# Shaping a nanobody against a phage head-tail connector protein

The target is a phage gp6-like head-tail connector protein from Acinetobacter: MSQFLTLEQVKLNLKVDHDEEDDLILSLIRAAFDAFEQETNRKLYEVGAVIPEDVLNGMIVTDSIIQGAHMLIGHWYKNRESVGTGTELPMATAWLWKKHRWVNT

The starting binder is a 117-residue nanobody: QLQLVESGGGLVQAGGSLRLSCTASGSADYMGWFRQGPGKEREFVASIDWSLGNTYYVDSVKGRFTISRDNAKNTLYLQMNSLKSEDTAVYYCAADVYRRGRWTPHWGKGTRVTVSS

This is the structural model for those sequences.
Amino acid sequence: MSQFLTLEQVKLNLKVDHDEEDDLILSLIRAAFDAFEQETNRKLYEVGAVIPEDVLNGMIVTDSIIQGAHMLIGHWYKNRESVGTGTELPMATAWLWKKHRWVNT
Amino acid sequence: QLQLVESGGGLVQAGGSLRLSCTASGSADYMGWFRQGPGKEREFVASIDWSLGNTYYVDSVKGRFTISRDNAKNTLYLQMNSLKSEDTAVYYCAADVYRRGRWTPHWGKGTRVTVSS
Repeated sequence: MSQFLTLEQVKLNLKVDHDEEDDLILSLIRAAFDAFEQETNRKLYEVGAVIPEDVLNGMIVTDSIIQGAHMLIGHWYKNRESVGTGTELPMATAWLWKKHRWVNT
Repeated sequence: QLQLVESGGGLVQAGGSLRLSCTASGSADYMGWFRQGPGKEREFVASIDWSLGNTYYVDSVKGRFTISRDNAKNTLYLQMNSLKSEDTAVYYCAADVYRRGRWTPHWGKGTRVTVSS
């Protein structure tokens, strides 16, 4: 279960007022944060977590990550055939997330 | 070819307000505003999901800026209140179109906003 966004937070953003698609929405939440970690080469931790010292690319979730995730989930919710087909991000999501990219030295 | 035409930029005193407009020649899935201040990289300011109406903002403008749309005029707005000198930038209208599995971004030429103290 994602620790970064709740089902209810996403349902409010999508303006969904029923429970019939809860499993789909939960899978979209997981996929969005997996996409963040893949795109940025980061390991994401919730607010208040202690990042292990041996995890050099760890970071605490930020609002810009959350805003980008909402846009990507909204896109996937509207375009269900595109879910899991690639890592193509909406431009605004890509812009919000790019500043968090970890470059291995 | 999707065309984006911004207007509304200008010189304004700190604490003041300004409204930017952007008229699109066609439809987009997301529209938004980006800005580039002196010596800085272009940054995201705000966006709107054109069909659902959901809005998104960078933290530094939340509570001060409001993005909105007029579907009938195919026009995007940015109401900028409580302006600060750090809001000085060229503001770019942007549109993002999703077709056949691909996002295609479009940019306006920009409108200059200068906030004087």

The site on the target includes a largely hydrophobic patch (M71, P90, M91, A92, W95 and L96) and more polar stretches around N13 and K15, Q67 and H70, and H75, K78 and E88. All structures and binding outcomes here are computational estimates, and none has been measured.

Numbering is sequential along each chain and follows no antibody scheme. Residues belong to the binder unless marked as the target's. Each variant is made from the best design so far, called the parent, and compared with it.

## The loops facing target H75, E88 and N13

What does Y98W+R102Y do in the binder's CDR3 loop?

Prediction: Predicted affinity is higher, and this variant becomes the parent. Y98 lies against target H75 and N79, whereas the larger W98 spans target H75, S82 and E88. Y102 rests on target E88, which R102 only grazes, and the Y57 backbone gains a hydrogen bond to target Q67. Broader aromatic contact may explain the gain, though neither change is tested alone.

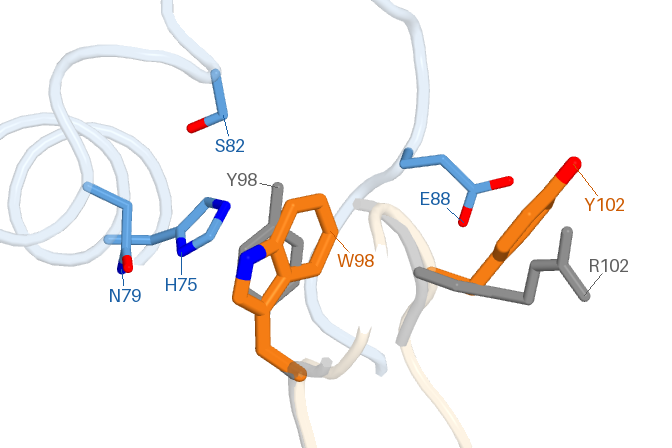
Y98W+R102Y near target H75, N79, S82 and E88, with old side chains gray, new ones orange and target residues blue. Only one of the repeated predictions is pictured each time, with dashes for its possible hydrogen bonds; the text follows the consensus of the predictions, so the two can differ.

How does S51A+Y56D fare in CDR2?

Prediction: It is far less likely to bind, by the model, which finds no reliable pose. In the parent, S51 hydrogen-bonds to target K78, while Y56 bonds to target N13 and covers target Q67, H70 and M71. Alanine lacks the hydroxyl, and a short, charged aspartate probably cannot replace the ring.

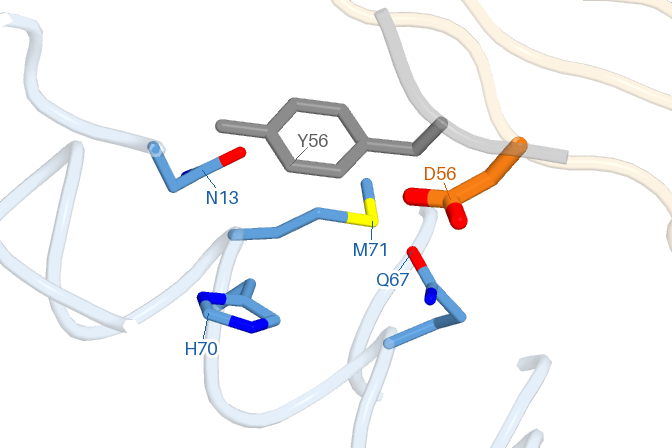
Y56D with target N13, Q67, H70 and M71.

What follows from D29Y+N54T?

Prediction: Predicted affinity is much lower, with no dependable complex. D29 has no steady contact in the parent, while N54 hydrogen-bonds to the backbone of target N13. Threonine may fall short of that bond, or the new tyrosine may crowd the interface.

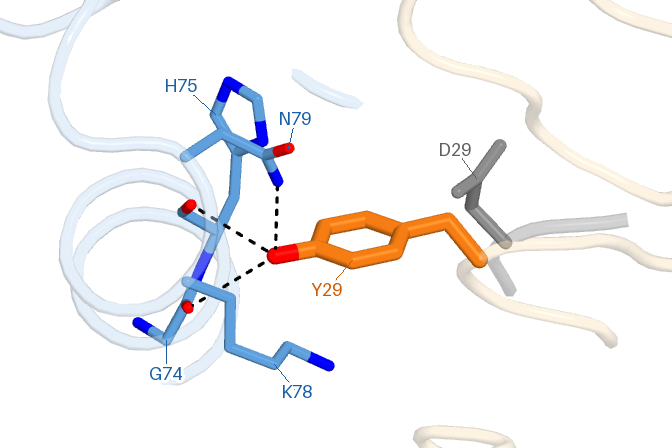
D29Y with target G74, H75, K78 and N79.

## Around target M91 and K78

What is the effect of S47Y+A95F+W103V?

Prediction: The variant underperforms in silico. Y47 reaches target M71, M91 and A92, where serine only brushes the first, and F95 makes as little contact as alanine. W103 covers target H75, E88, L89 and P90, but valine keeps only the histidine. That lost surface may outweigh the gains, although contacts also shift elsewhere.

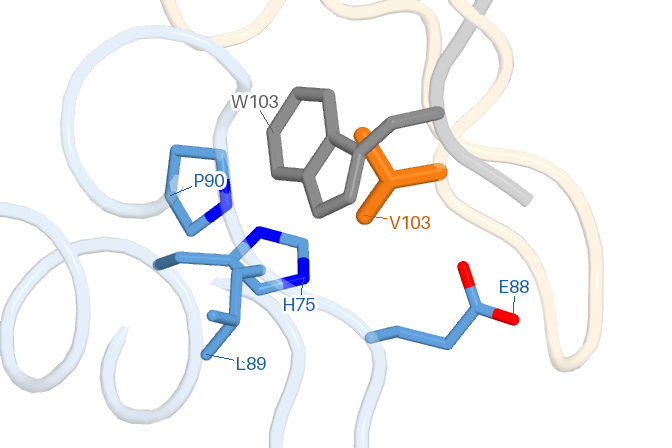
W103V with target H75, E88, L89 and P90.

How does D96L+W98Y+Y102R compare with the parent?

Prediction: By the model, it is far less likely to bind and has no trustworthy pose. Two changes restore starting residues, so this is the starting nanobody with D96L alone. That points to D96, whose hydrogen bond to the backbone of target M91 a leucine side chain cannot make.

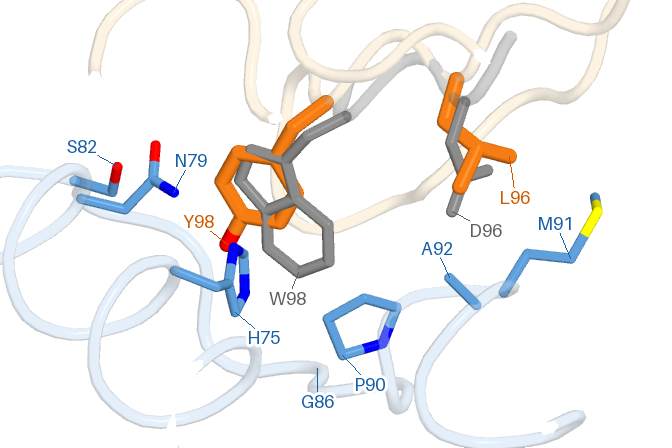
D96L+W98Y with target residues including H75, S82 and M91.

What happens with S51Q+L52D?

Prediction: Predicted affinity is lower. Q51 loses serine's hydrogen bond to target K78. D52 keeps the backbone bond to target K15 but gives up leucine's contact with target K78. A looser hold on that lysine is a plausible cause, and the added acid forms no salt bridge in return.

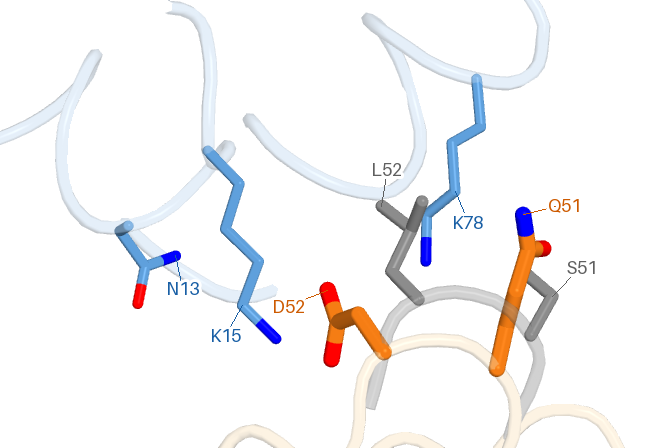
S51Q+L52D with target N13, K15 and K78.

What comes of W98Y+P105Y?

Prediction: In silico, the pair underperforms the parent. Y105 keeps proline's contact with target M91, adds target P90 and hydrogen-bonds to the backbone of target L89. However, Y98 no longer reaches target E88, R42 leaves target W95, and Y57 loses its bond to target Q67. The local gains apparently do not cover these losses.

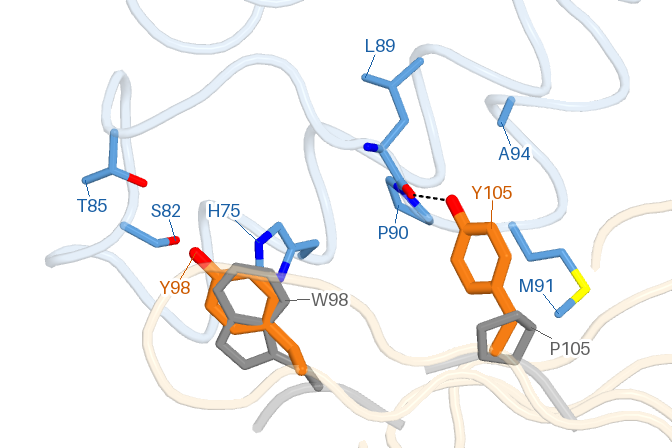
W98Y+P105Y with target residues including H75, S82, L89 and M91.

## The rings over target M71 and P90

How does Y30F+S47F+Y56R perform?

Prediction: It is less likely to bind, by the model. F30 lacks the hydroxyl that bonds Y30 to the backbone of target M71, and N54 loses its bond to target N13. R56 preserves most of tyrosine's contacts, while F47 settles on target M71, M91 and A92. The extra hydrophobic contact may not repay the missing hydrogen bonds.

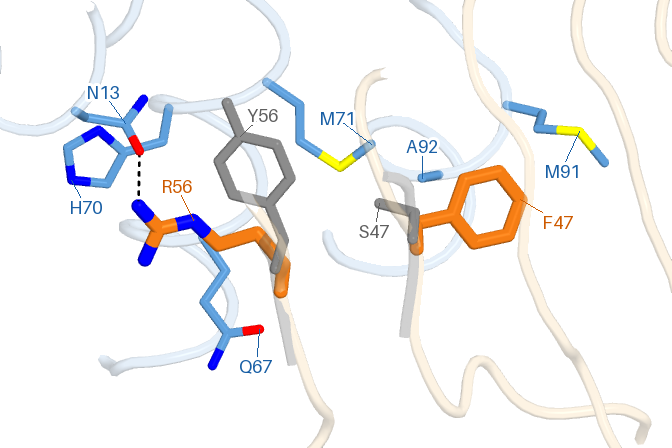
S47F+Y56R with target N13, Q67, H70, M71, M91 and A92.

What does L52P+D96F+W103F do?

Prediction: Predicted affinity is far lower, and no convincing pose emerges. Proline may disturb the backbone bond from position 52 to target K15. F96 cannot reproduce aspartate's bond to target M91, and F103 offers target E88 to P90 a smaller ring. Any of these could contribute.

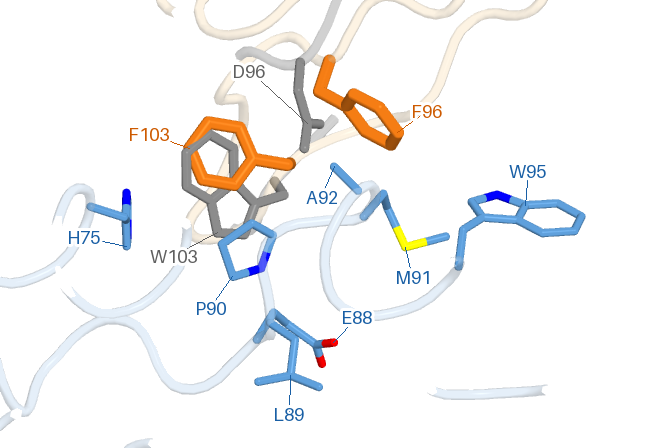
D96F+W103F with target residues including H75, E88, P90 and M91.

What about exchanging aromatics with Y56W+W103Y?

Prediction: The variant underperforms heavily in silico and cannot be placed reliably. Tryptophan adds bulk and removes the hydroxyl where Y56 bonds to target N13, while tyrosine shrinks the ring lying across target H75 and E88 to P90. Aromatic character alone seems insufficient at one or both positions.

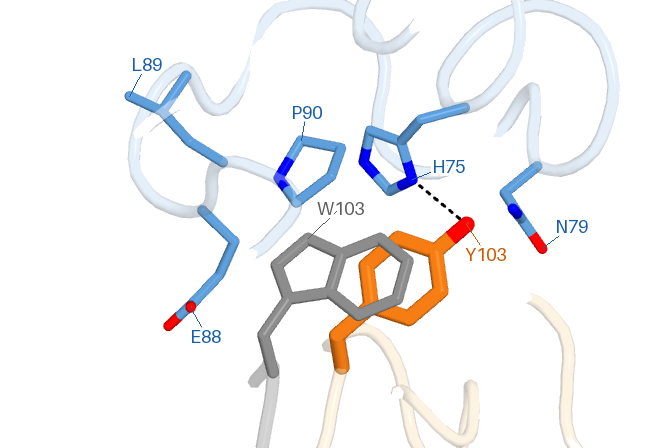
W103Y with target H75, N79, E88, L89 and P90.

Where does Y30V+G53E lead?

Prediction: Binding is less likely, by the model. Y30 bonds to target M71 and leans on target P90, but V30 holds no steady contact. Nor does E53, where glycine skims target K15, and S51 loses its bond to target K78. The pair appears to give up contacts with little in exchange.

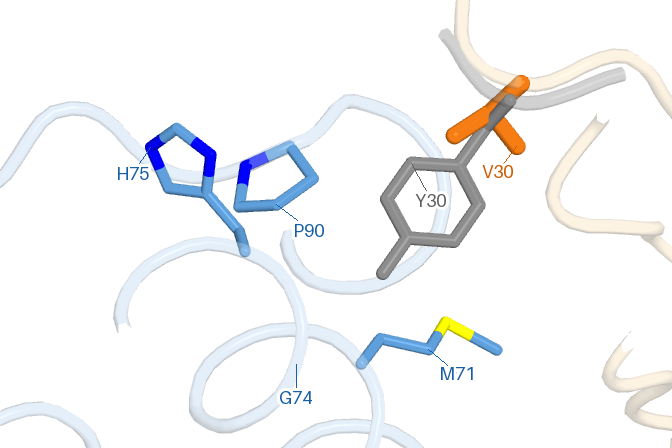
Y30V with target M71, G74, H75 and P90.

## The edge at target N13 and K15, and the adjoining rings

What is the result of L52R+N54M+T104S?

Prediction: It outperforms in silico and becomes the parent. R52 keeps the backbone bond to target K15 and lies against target L14 instead of target K78. M54 gives up asparagine's hydrogen bond but touches both target N13 and K15. Position 104 has no steady contact before or after. Long, flexible side chains may suit this edge, though no single change can take the credit.

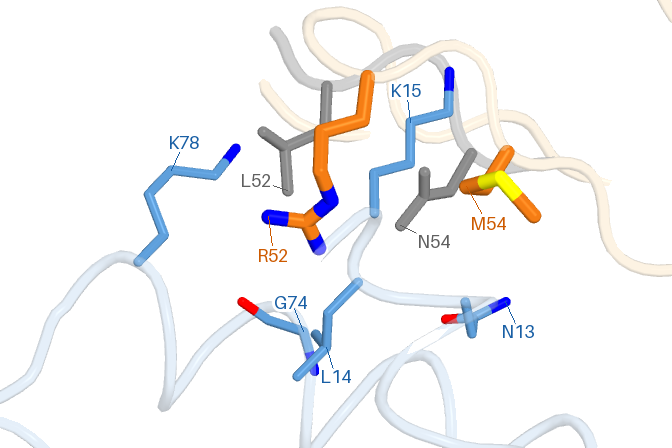
L52R+N54M with target N13, L14, K15, G74 and K78.

How does D49G+Y56H+W98F fare?

Prediction: Predicted affinity is much lower, with no credible pose. Glycine removes the D49 salt bridge to target K78. Smaller rings replace Y56, which spans target N13, Q67, H70 and M71, and W98, which reaches target E88. Several parts of the interface probably weaken together.

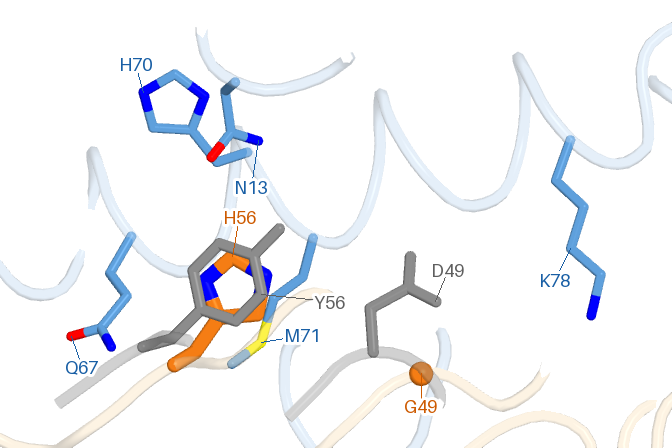
D49G+Y56H with target N13, Q67, H70, M71 and K78.

What happens with Y30D+W98H+W103M?

Prediction: The model makes it far less likely to bind and settles on no reliable arrangement. The parent's three rings together cover target M71, H75, S82 and E88 to P90, with hydrogen bonds to the backbones of target M71 and E88. Smaller replacements, one of them charged, probably cannot maintain that surface.

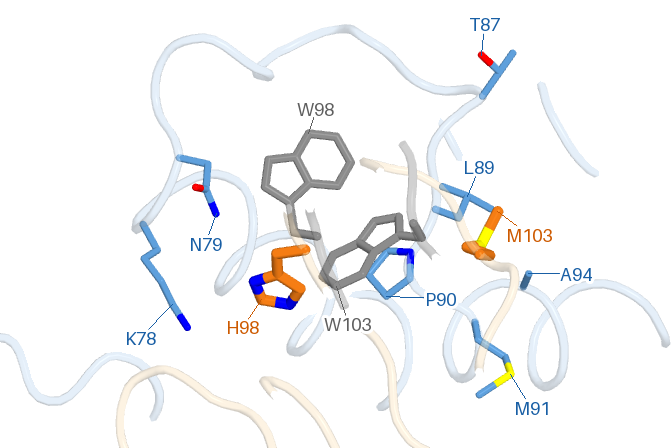
W98H+W103M, laid onto the parent's pose, with target residues including K78, N79, L89 and P90.

What does S51D+W103V+P105V bring?

Prediction: Predicted affinity is far lower. D51 turns a hydrogen bond with target K78 into a salt bridge, and V105 stays on target M91. But V103 only grazes target E88 to P90, losing tryptophan's hydrogen bond there, and W98 slips off target S82 and E88. A new charge pair seems a poor trade for this aromatic coverage.

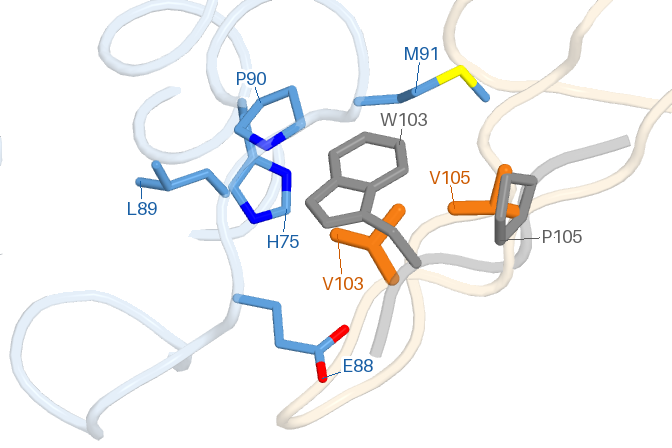
W103V+P105V with target H75, E88, L89, P90 and M91.

How does Y30F+Y56H compare?

Prediction: It underperforms by a wide margin in silico. F30 stays on target M71 and P90 and adds target H75, but loses its hydrogen bond. H56 retains only target M71. R52 and M54 also leave target K15, suggesting that CDR2 shifts away from this edge.

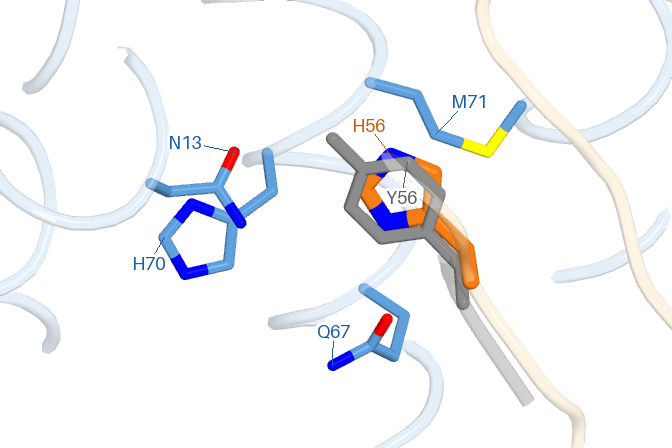
Y56H with target N13, Q67, H70 and M71.

What follows from Y56N+W103H?

Prediction: Binding is much less likely, by the model, and the pose is uncertain. Both replacements can form hydrogen bonds, but they probably lack the reach of Y56 toward target N13 and the breadth of W103 across target E88 to P90.

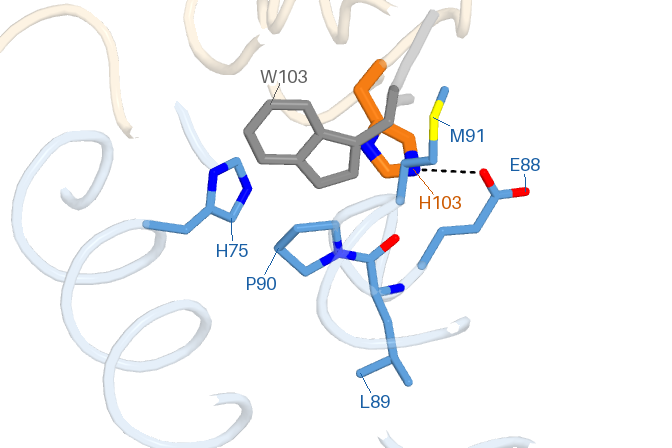
W103H with target H75, E88, L89, P90 and M91.

What is the effect of M54R+G101K?

Prediction: Predicted affinity is higher, and both changes are kept. R54 retains methionine's contacts and adds hydrogen bonds to the backbones of target L12 and N13, despite the positive charge of target K15 nearby. K101, like glycine, hardly meets target E88. The salt bridge to target K78 passes from D49 to D29. Arginine's bonds are a plausible source of the gain, but M54R is not tested alone.

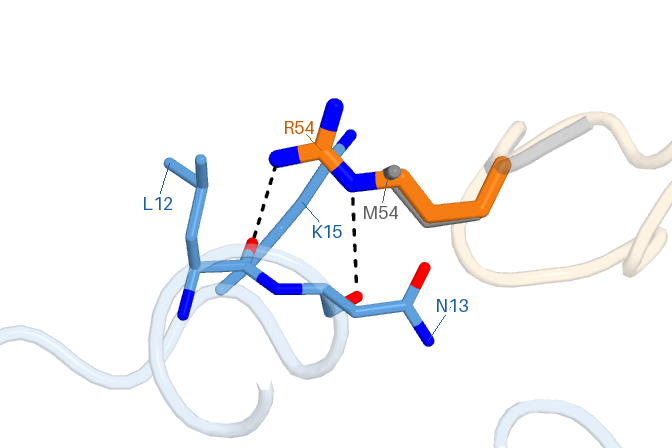
M54R with target L12, N13 and K15.

## The whole interface

The best design carries L52R+N54R+Y98W+G101K+R102Y+T104S. Its predicted affinity is far higher than the starting nanobody's, and its interface is modelled with confidence.

Its sequence is: QLQLVESGGGLVQAGGSLRLSCTASGSADYMGWFRQGPGKEREFVASIDWSRGRTYYVDSVKGRFTISRDNAKNTLYLQMNSLKSEDTAVYYCAADVWRRKYWSPHWGKGTRVTVSS

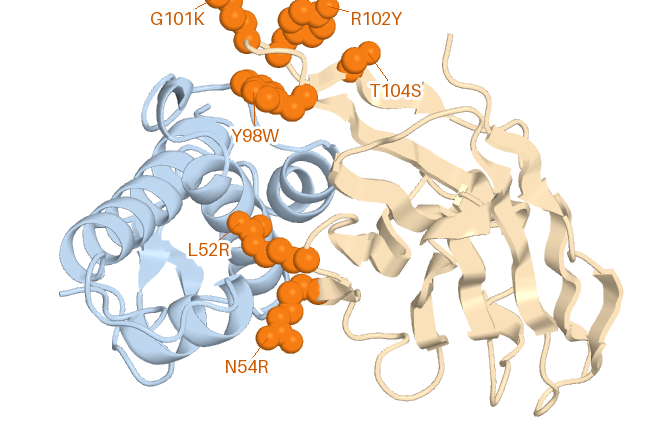
The final complex, with the target pale blue, the binder pale orange and side chains that differ from the start as orange spheres.

What does this target want from a binder?

The predictions favor large rings at the center: Y30 on target M71, Y56 across target N13, Q67, H70 and M71, and W98 and W103 around target H75 and E88. They also favor D96 bonding to the backbone of target M91. F34, F44, P105 and W107 cover the hydrophobic patch at target M91, A92, W95 and L96, although of these only P105 is varied.

At target L12 to K15, the predictions favor long side chains that can donate hydrogen bonds to backbone, such as R52 and R54. Every parent also has an acidic partner for target K78, either D49 or D29.

They disfavor variants that replace Y30 or Y56, shrink W98 or W103, make position 96 hydrophobic, or add acids to CDR2. Extra contacts from rings at 47 or 105 do not rescue the variants carrying them. Because the changes come in groups, these preferences are firmer for combinations than for any single residue.